The target was a DksA/TraR C4-type zinc finger domain-containing protein from Microbacterium, possibly just one domain of it. The binder, an antibody Fv, was modelled against a charged helix and nearby loops. All structures here were computed, and the effect of each swap was inferred from how the predicted interface was rated, not from measurement.

Target sequence: MSVDTAFSSAPTVDYTRTRQFLQKELEEREAAIRESRPTSAPNVDPVSWATSQATQRVIDQITAALERIDAGTYGRCIRCRGPIVAARLEIMPYAENCIDCQRDVDRR

Starting design: VH: EVQLQQSGAELVKPGASVKLSCTASGFTITTYSIHWVKQRPEQGLEWIGRIFSRDGSIKYDPKFQGKATITADTSSNTAYLQLSSLTSEDTAVYYCARRMSMDYWGQGTTLTVSS VL: DIVLTQSQKFMSTSVGDRVSVTCKASQNVDNYLAWYQQKPGQSPKALIYSASTRYSGVPDRFTGSGSGTDFTLTISNVQSEDLAEYFCQQYYGGTATFGGGTKLEIK

Structure prediction before any mutation:
């Protein structure tokens, strides 16, 4: 019996608008981080560095979502592989986890 | 700056196995898929497969099923390509690249399979 | 399997000229097409993704066009450093294949 890897290629769903939205969000956040990049060391200006790191984490999530669209795995929870409900993806297109798995991540 | 640093040239005998490495700097390999590409003179570029360690997905071109194994170690920010049962047809330069649209490429690893 | 055909294996041109490299897909790949430049002895360098979008740092003289099955990389005002082999690549449906390449000579 042949066993697929973690994901099979999803059926063709048109994510063109989602892709455009995520690309725009990525460009805006990348521009914002360049304009406000900390000029002091992390131990001198820890608040500015924490803000920059939080923005970078969202940039990473958007980037990974774009990659999932191109790779055909978008719309599946990266922890449990179950579907992410459409309403959640409509509000947060770069969401990586279903609601239940996201609650587990947030408790940490 | 984004870089993909590949392991050094390999000279191996037919029938052996080899494991090539690709270490990323300037980004975390969980953010992008990592791809392996084979290049032989006159044969051009052949996609071997990719790993996207963020969601655990791995995909191979059917021509490389059973020949190639792609893995990653997120703690060392390194992806690997293992090639088994080597023959002269495996003599090539092997590249790693990131993303489906392959925006950055490693410098390549030359593999020579010779008796 | 999606086959990409670059029918021109070799092209010769002169500095200042305009040249077009073609790539034909055996089936629809929408705009999931990329272009690469590979100079002798070097790894490939990304030029274009999504058929027509230049990567940052790629000169404006490189233009990608087309969708579906017929794609073109146009190099305007060719420079001597454009001596290279050019490859198309599709990434439709989560897989990738490459065209056979087109070697551009500058005279």
């Amino acid at each position: 019996m042949s066993v697929d890897t973690a994901f099979s290629s999803a059926p063709t769903v048109d994510y063109t608008r989602t892709r455009q939205f995520l690309q725009k969000e990525l460009e805006e956040r990348e521009a914002a981080i360049r304009e406000s990049r900390p000029t002091s060391a992390p131990n001198v200006d820890p608040v500015s560095w924490a803000t920059s790191q939080a923005t970078q984490r969202v940039i990473d999530q958007i980037t990974a979502a774009l990659e999932r669209i191109d790779a055909g795995t978008y719309g599946r929870c990266i922890r449990c592989r179950g579907p992410i409900v459409a309403a959640r993806l409509e509000i947060m297109p770069y969401a990586e986890n279903c609601i239940d798995c996201q609650r587990d991540v947030d408790r940490r | 700056e984004v870089q993909l640093q590949q392991s050094g040239a390999e000279l191996v005998k037919p029938g052996a196995s080899v494991k090539l490495s690709c270490t990323a700097s300037g980004f975390t390999i969980t953010t992008y898929s990592i791809h392996w590409v084979k290049q032989r003179p006159e044969q051009g570029l052949e996609w071997i497969g990719r790993i996207f360690s963020r969601d655990g997905s791995i995909k191979y071109d059917p021509k490389f099923q059973g020949k190639a194994t792609i893995t990653a170690d997120t703690s060392s920010n390194t992806a690997y390509l293992q090639l088994s049962s080597l023959t002269s047809e495996d003599t090539a330069v092997y590249y790693c690249a990131r993303r489906m649209s392959m925006d950055y490429w490693g410098q390549g690893t030359t593999l020579t399979v010779s008796s | 399997d999606i086959v990409l055909t670059q029918s021109q294996k070799f092209m010769s041109t002169s500095v200042g000229d305009r040249v077009s490299v073609t790539c034909k897909a055996s089936q629809n790949v929408d705009n999931y097409l990329a272009w690469y430049q590979q100079k002798p002895g070097q790894s490939p360098k990304a030029l274009i993704y999504s058929a027509s979008t230049r990567y940052s740092g790629v000169p404006d003289r490189f233009t990608g066009s087309g969708s579906g099955t017929d794609f073109t990389l146009t190099i305007s005002n060719v420079q001597s450093e454009d001596l290279a082999e050019y490859f198309c690549q599709q990434y439709y449906g989560g897989t990738a294949t490459f065209g056979g390449g087109t070697k551009l000579e500058i005279k």

Numbering runs sequentially along each chain. At the start, the heavy chain lay along the target helix at Thr63, Ala64, Glu67, Arg68, Asp70 and Ala71, and reached loop residues Thr73, Ile78, Arg81 and Glu96. The light chain met target Arg19 and Asp70. Each variant was compared with the reference, the best design up to that point.

## Variant 1: heavy-chain T31I, light-chain Y32K

The calculation favored heavy-chain T31I with light-chain Y32K, and the pair became the reference. Ile31 kept threonine's contact with target Thr63 and added Asp60. Tyr32 had only grazed the target, whereas Lys32 formed a salt bridge with its Asp70. However, Lys32 and heavy-chain Arg99 now sat near the like-charged target Arg19, which lost its hydrogen bond to light-chain Ser50. Neither swap could be credited separately.

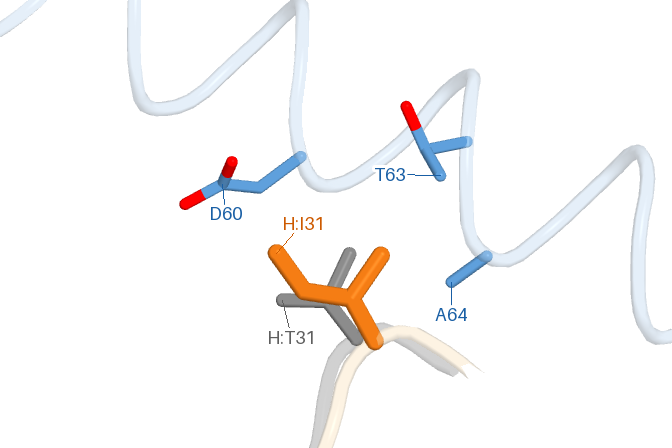
Heavy-chain T31I, with the old side chain gray, the new one orange, and target Asp60, Thr63 and Ala64 blue. Throughout, dashed lines are the polar contacts of just the one model drawn; some don't hold up in repeat predictions, and the text doesn't count them.

## Variant 2: heavy-chain M100H

Heavy-chain M100H was expected to be a weaker binder. Met100 had rested on target Asp70 and Ala71 and hydrogen-bonded to Glu67 through its backbone. Histidine kept contact with all three, and heavy-chain Arg99 gained a salt bridge to Glu67, but heavy-chain Ser33 stopped packing there. A flexible methionine may have fitted this stretch of helix better than a rigid ring.

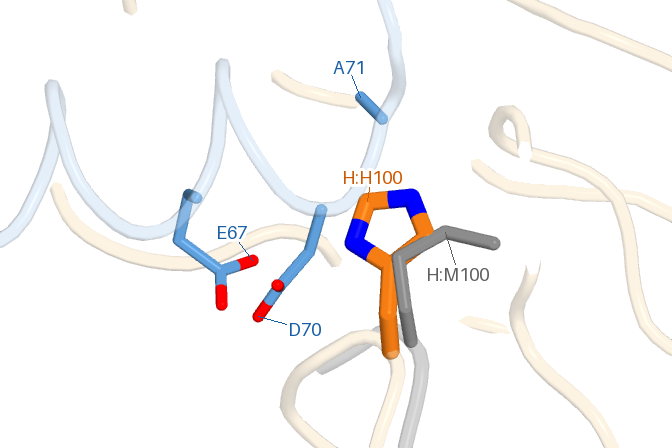
Heavy-chain M100H with target Glu67, Asp70 and Ala71.

## Variant 3: heavy-chain I31R

Heavy-chain I31R was disfavored by the calculation. Arginine exchanged isoleucine's packing on target Asp60 and Thr63 for a salt bridge with Asp60. An ion pair pays a price for displacing water, and this one apparently did not make up for the lost fit.

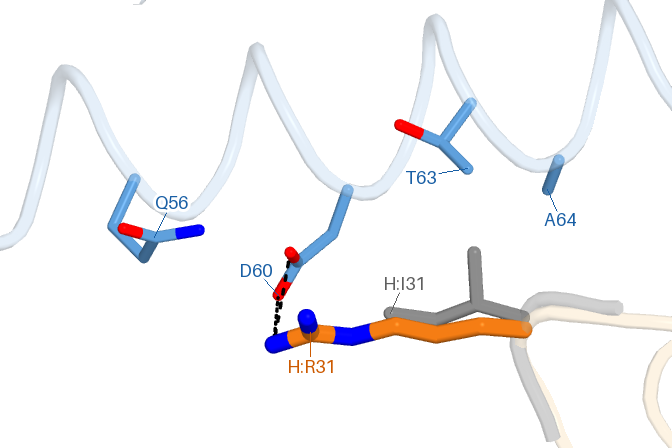
Heavy-chain I31R with target Gln56, Asp60, Thr63 and Ala64.

## Variant 4: light-chain G94F

Light-chain G94F left the prediction about the same and was not kept. Glycine had only brushed target Asp70 and Ala71. Phenylalanine lay against both, plus Gly72 and the stretch from Ser9 to Pro11, yet the broader contact brought no predicted benefit.

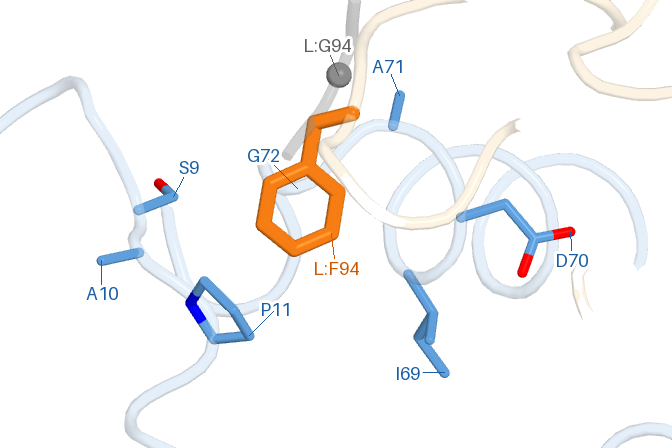
Light-chain G94F with target Ser9 to Pro11 and Ile69 to Gly72.

## Variant 5: heavy-chain G56N

Heavy-chain G56N was expected to be a stronger binder and became the reference. Where glycine had hardly reached target Arg81, Asn56 hydrogen-bonded to it through its backbone. Heavy-chain Asp55 gave up its bond to target Thr73 and gained a salt bridge with Arg68, while heavy-chain Arg54 traded packing on target Ala64 for Glu96. Asparagine is less flexible than glycine and may have settled CDR-H2 into a more suitable shape.

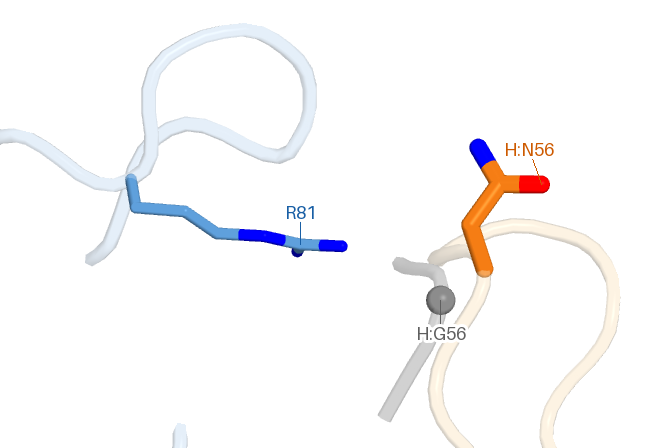
Heavy-chain G56N with target Arg81.

## Variant 6: heavy-chain R54L

The calculation strongly disfavored heavy-chain R54L. Arg54 had lain against target Asp60 and Glu96 and formed a salt bridge with the latter, despite the nearby positive Arg68. With leucine, the complex could not be placed reliably. A hydrocarbon side chain cannot pair with a carboxylate, so the lost charge was a plausible cause.

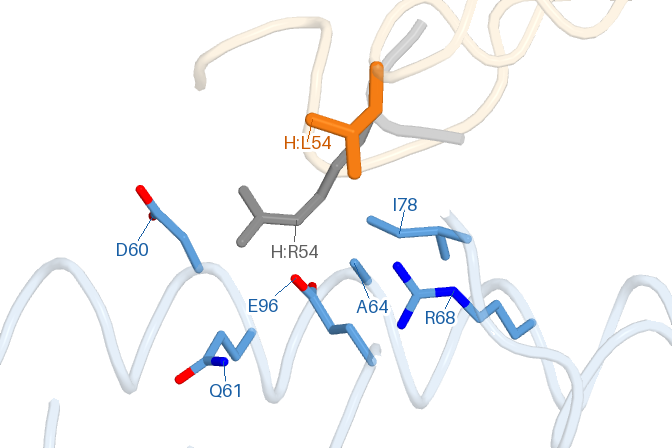
Heavy-chain R54L overlaid on the reference pose, with target Asp60, Arg68 and Glu96.

## Variant 7: heavy-chain Y32Q and R99Y

Together, heavy-chain Y32Q and R99Y were predicted to weaken binding. Gln32 touched target Thr63 as tyrosine had. Tyr99 removed a positive charge near target Arg19, packed against Glu67 and hydrogen-bonded to Asp70. Against these apparent gains, heavy-chain Met100 lost its backbone bond to Glu67 and heavy-chain Arg54 its packing on target Glu96, which may have mattered more.

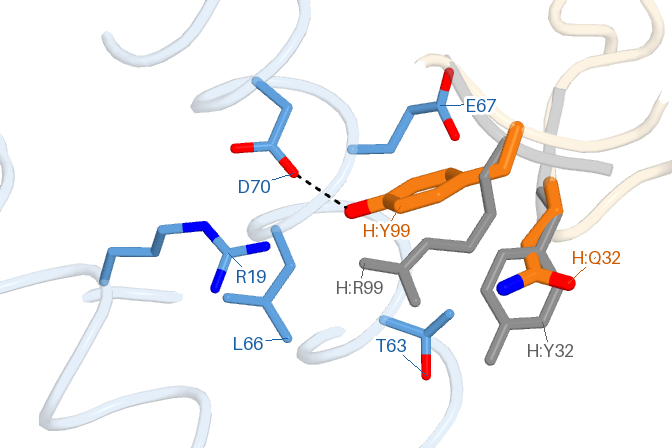
Heavy-chain Y32Q and R99Y with target Arg19, Thr63, Glu67 and Asp70.

## Variant 8: heavy-chain I31T

The reversion heavy-chain I31T was neutral in the calculation, so isoleucine stayed. Threonine held on to target Asp60 but not Thr63, and light-chain Lys32 gained a hydrogen bond to the backbone of target Ile69. Either compact, branched residue seemed adequate, which argued against isoleucine alone explaining variant 1.

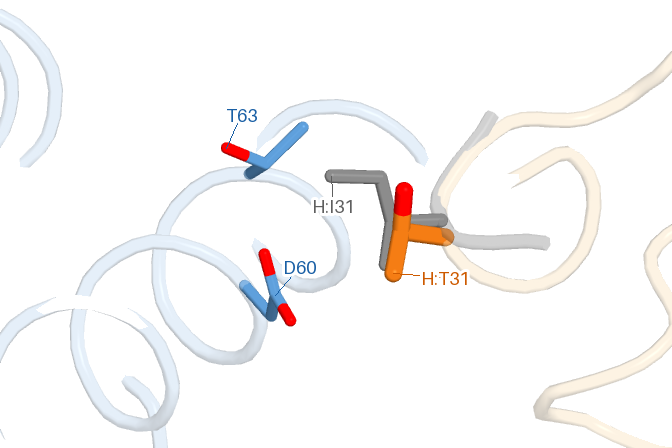
Heavy-chain I31T with target Asp60 and Thr63.

## Variant 9: light-chain G93E

Light-chain G93E made no clear difference to the prediction and was set aside. Glycine had skimmed target Ala71, and glutamate merely skimmed Ala71 and Thr12. The new charge found no partner at this edge of the interface.

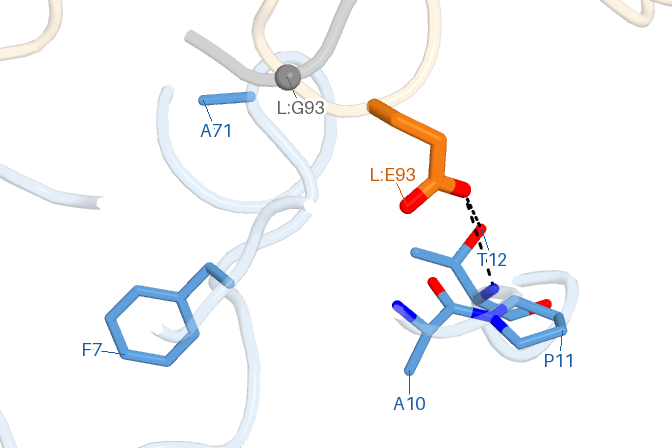
Light-chain G93E with target Thr12 and Ala71.

## Variant 10: light-chain Y91H

Light-chain Y91H was expected to bind about as well as the reference, which was retained. Tyrosine had leaned on target Asp70, while the smaller histidine scarcely reached it, and heavy-chain Arg54 lost its packing on target Glu96. Neither contact appeared essential.

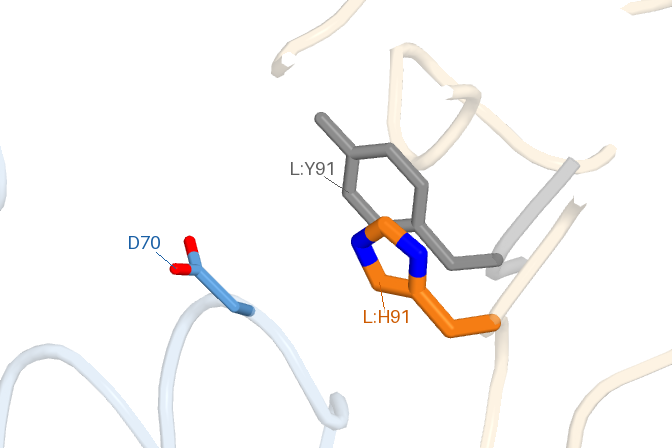
Light-chain Y91H with target Asp70.

## Variant 11: heavy-chain S33P and R99E

Heavy-chain S33P with R99E was expected to be a much weaker binder. No dependable pose emerged. Ser33 had packed against target Glu67 and hydrogen-bonded to it, and proline has neither a hydroxyl nor a backbone NH to donate. Glu99 might have suited target Arg19, but it also risked repulsion from Glu67 and Asp70. Either swap could have been responsible.

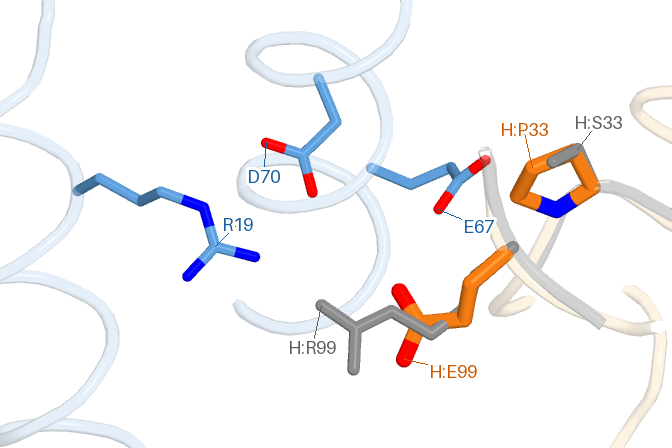
Heavy-chain S33P and R99E overlaid on the reference pose, with target Arg19, Glu67 and Asp70.

## Variant 12: light-chain D30L and K32Y

The calculation was indifferent to light-chain D30L with K32Y, and neither was adopted. Asp30 had grazed target Thr12, and leucine made no consistent contact. Lys32 by now only brushed target Ile69 and Asp70, whereas the restored tyrosine packed on Asp70. CDR-H2 also picked up contacts with target Met1. Lysine therefore looked replaceable in this setting, leaving the source of the gain in variant 1 unresolved.

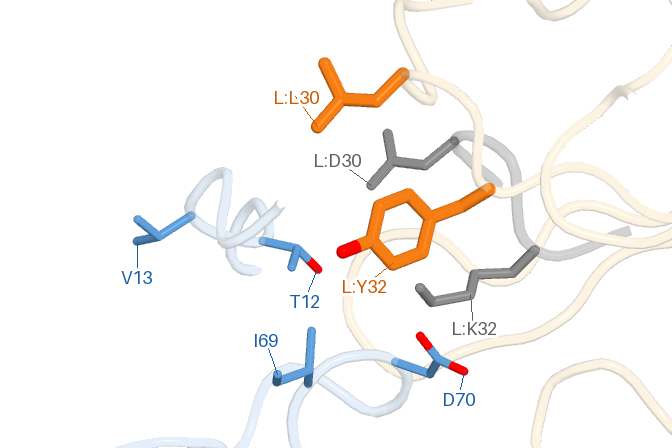
Light-chain D30L and K32Y with target Thr12, Val13, Ile69 and Asp70.

## Variant 13: heavy-chain R99Y

On its own, heavy-chain R99Y was strongly disfavored. The model found no convincing pose, a larger setback than when Y32Q accompanied it. Arg99's only notable interaction had been its proximity to the like-charged target Arg19, so its contacts did not explain the result. It may have supported CDR-H3 or offset the target's acidic helix.

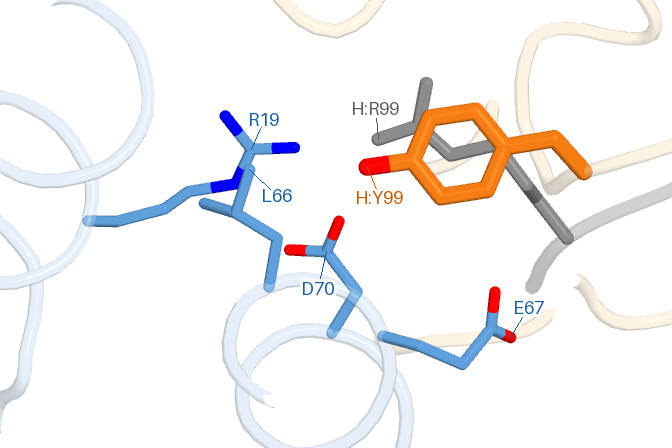
Heavy-chain R99Y with target Arg19, Leu66, Glu67 and Asp70.

## Variant 14: heavy-chain R54V

Weaker binding was predicted for heavy-chain R54V. The salt bridge to target Glu96 disappeared and the Fv took a different pose, with Val54 against target Arg76 and Arg81 and its backbone bonded to Arg81. Together with R54L, this suggested that arginine helped fix the binder's orientation.

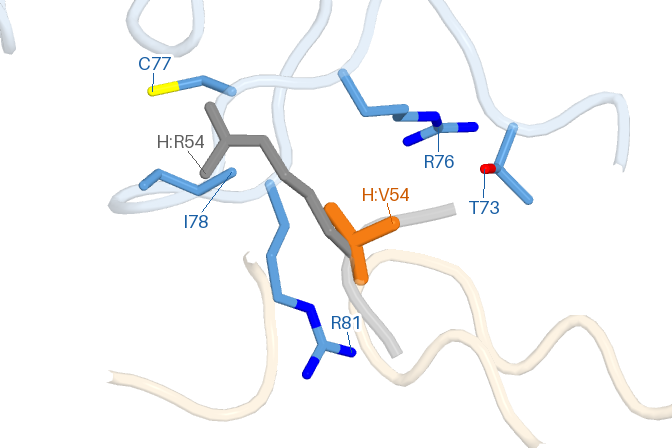
Heavy-chain R54V with the reference overlaid on the new pose, showing target Arg76, Ile78 and Arg81.

## Variant 15: heavy-chain F52D and D55S

The calculation disfavored heavy-chain F52D combined with D55S. Phe52 had covered target Ala64 and Glu67, but aspartate made no lasting contact. Ser55 kept the packing on target Ile78 and the backbone bond to Arg81 while losing the salt bridge to Arg68. Heavy-chain Met100's bond to Glu67 also went. Other heavy-chain residues gained contacts with Ala64 and Glu67, evidently without compensating, and the two swaps' shares remained unknown.

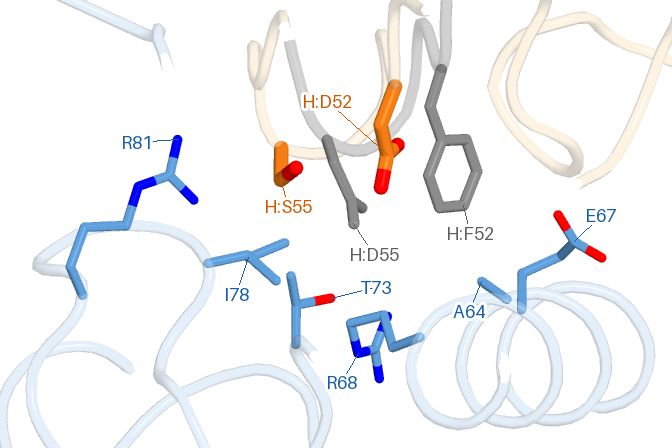
Heavy-chain F52D and D55S with target Ala64, Glu67, Arg68, Ile78 and Arg81.

## Variant 16: heavy-chain S57D

Heavy-chain S57D was favored and became the reference. Serine had made no consistent contact, and aspartate only grazed target Thr73. The clearer change was in light-chain Lys32, which now packed on target Asp70 and hydrogen-bonded to the backbones of Ile69 and Asp70. The benefit may have been indirect, since Asp57's own contacts did not account for it.

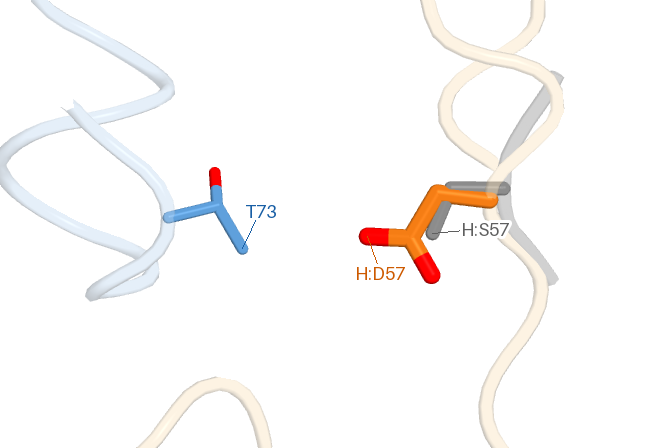
Heavy-chain S57D with target Thr73.

## Variant 17: light-chain Y91F

Predicted binding was essentially unchanged by light-chain Y91F, and tyrosine stayed. Both rings rested on target Asp70, so the hydroxyl appeared dispensable.

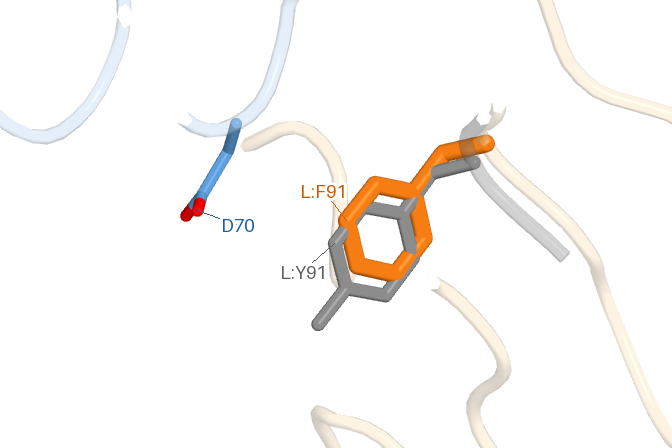
Light-chain Y91F with target Asp70.

## Variant 18: heavy-chain D55Y and M100K

Heavy-chain D55Y with M100K was expected to bind far more weakly. No trustworthy pose was obtained. Tyrosine could not reproduce Asp55's salt bridge with target Arg68 and may have crowded Ile78. Lysine put a charge where Met100 had lain over target Asp70 and Ala71. Their separate effects could not be told apart.

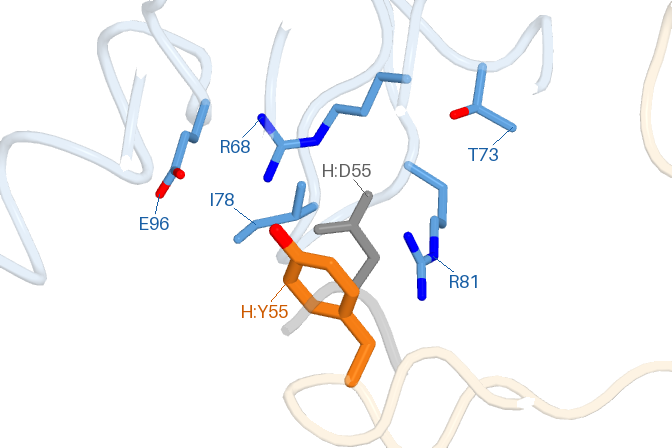
Heavy-chain D55Y overlaid on the reference pose, with target Arg68, Ile78 and Arg81.

## The resulting design

Variant 16 was the best overall, carrying heavy-chain T31I, G56N and S57D and light-chain Y32K. Its interface was modelled with confidence, and it was expected to be a much stronger binder than the starting design.

Final sequence: VH: EVQLQQSGAELVKPGASVKLSCTASGFTITIYSIHWVKQRPEQGLEWIGRIFSRDNDIKYDPKFQGKATITADTSSNTAYLQLSSLTSEDTAVYYCARRMSMDYWGQGTTLTVSS VL: DIVLTQSQKFMSTSVGDRVSVTCKASQNVDNKLAWYQQKPGQSPKALIYSASTRYSGVPDRFTGSGSGTDFTLTISNVQSEDLAEYFCQQYYGGTATFGGGTKLEIK

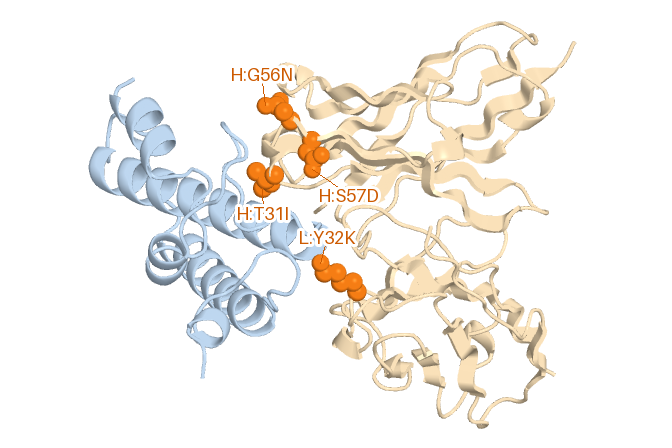
The final complex, with the target pale blue, the binder pale orange and side chains that differ from the start as orange spheres.

## What the predictions favored

In CDR-H2, the predictions favored heavy-chain Arg54 paired with target Glu96, Asn56 beside target Arg81, and aspartate at 57. Along the target helix, they favored a compact heavy-chain residue at 31 near Asp60, flexible Met100 over Asp70 and Ala71, and arginine at 99. Heavy-chain Ser33 bonding to target Glu67, Phe52 covering Ala64 and Asp55 pairing with Arg68 also looked worth keeping, though they were only changed in paired swaps.

The light chain was more tolerant, accepting lysine or tyrosine at 32 and several rings at 91 near target Asp70, while larger residues at 93 and 94 added nothing. The calculation argued against heavy-chain leucine or valine at 54, arginine at 31, tyrosine at 99 and histidine at 100, and against trading an established fit for a new salt bridge.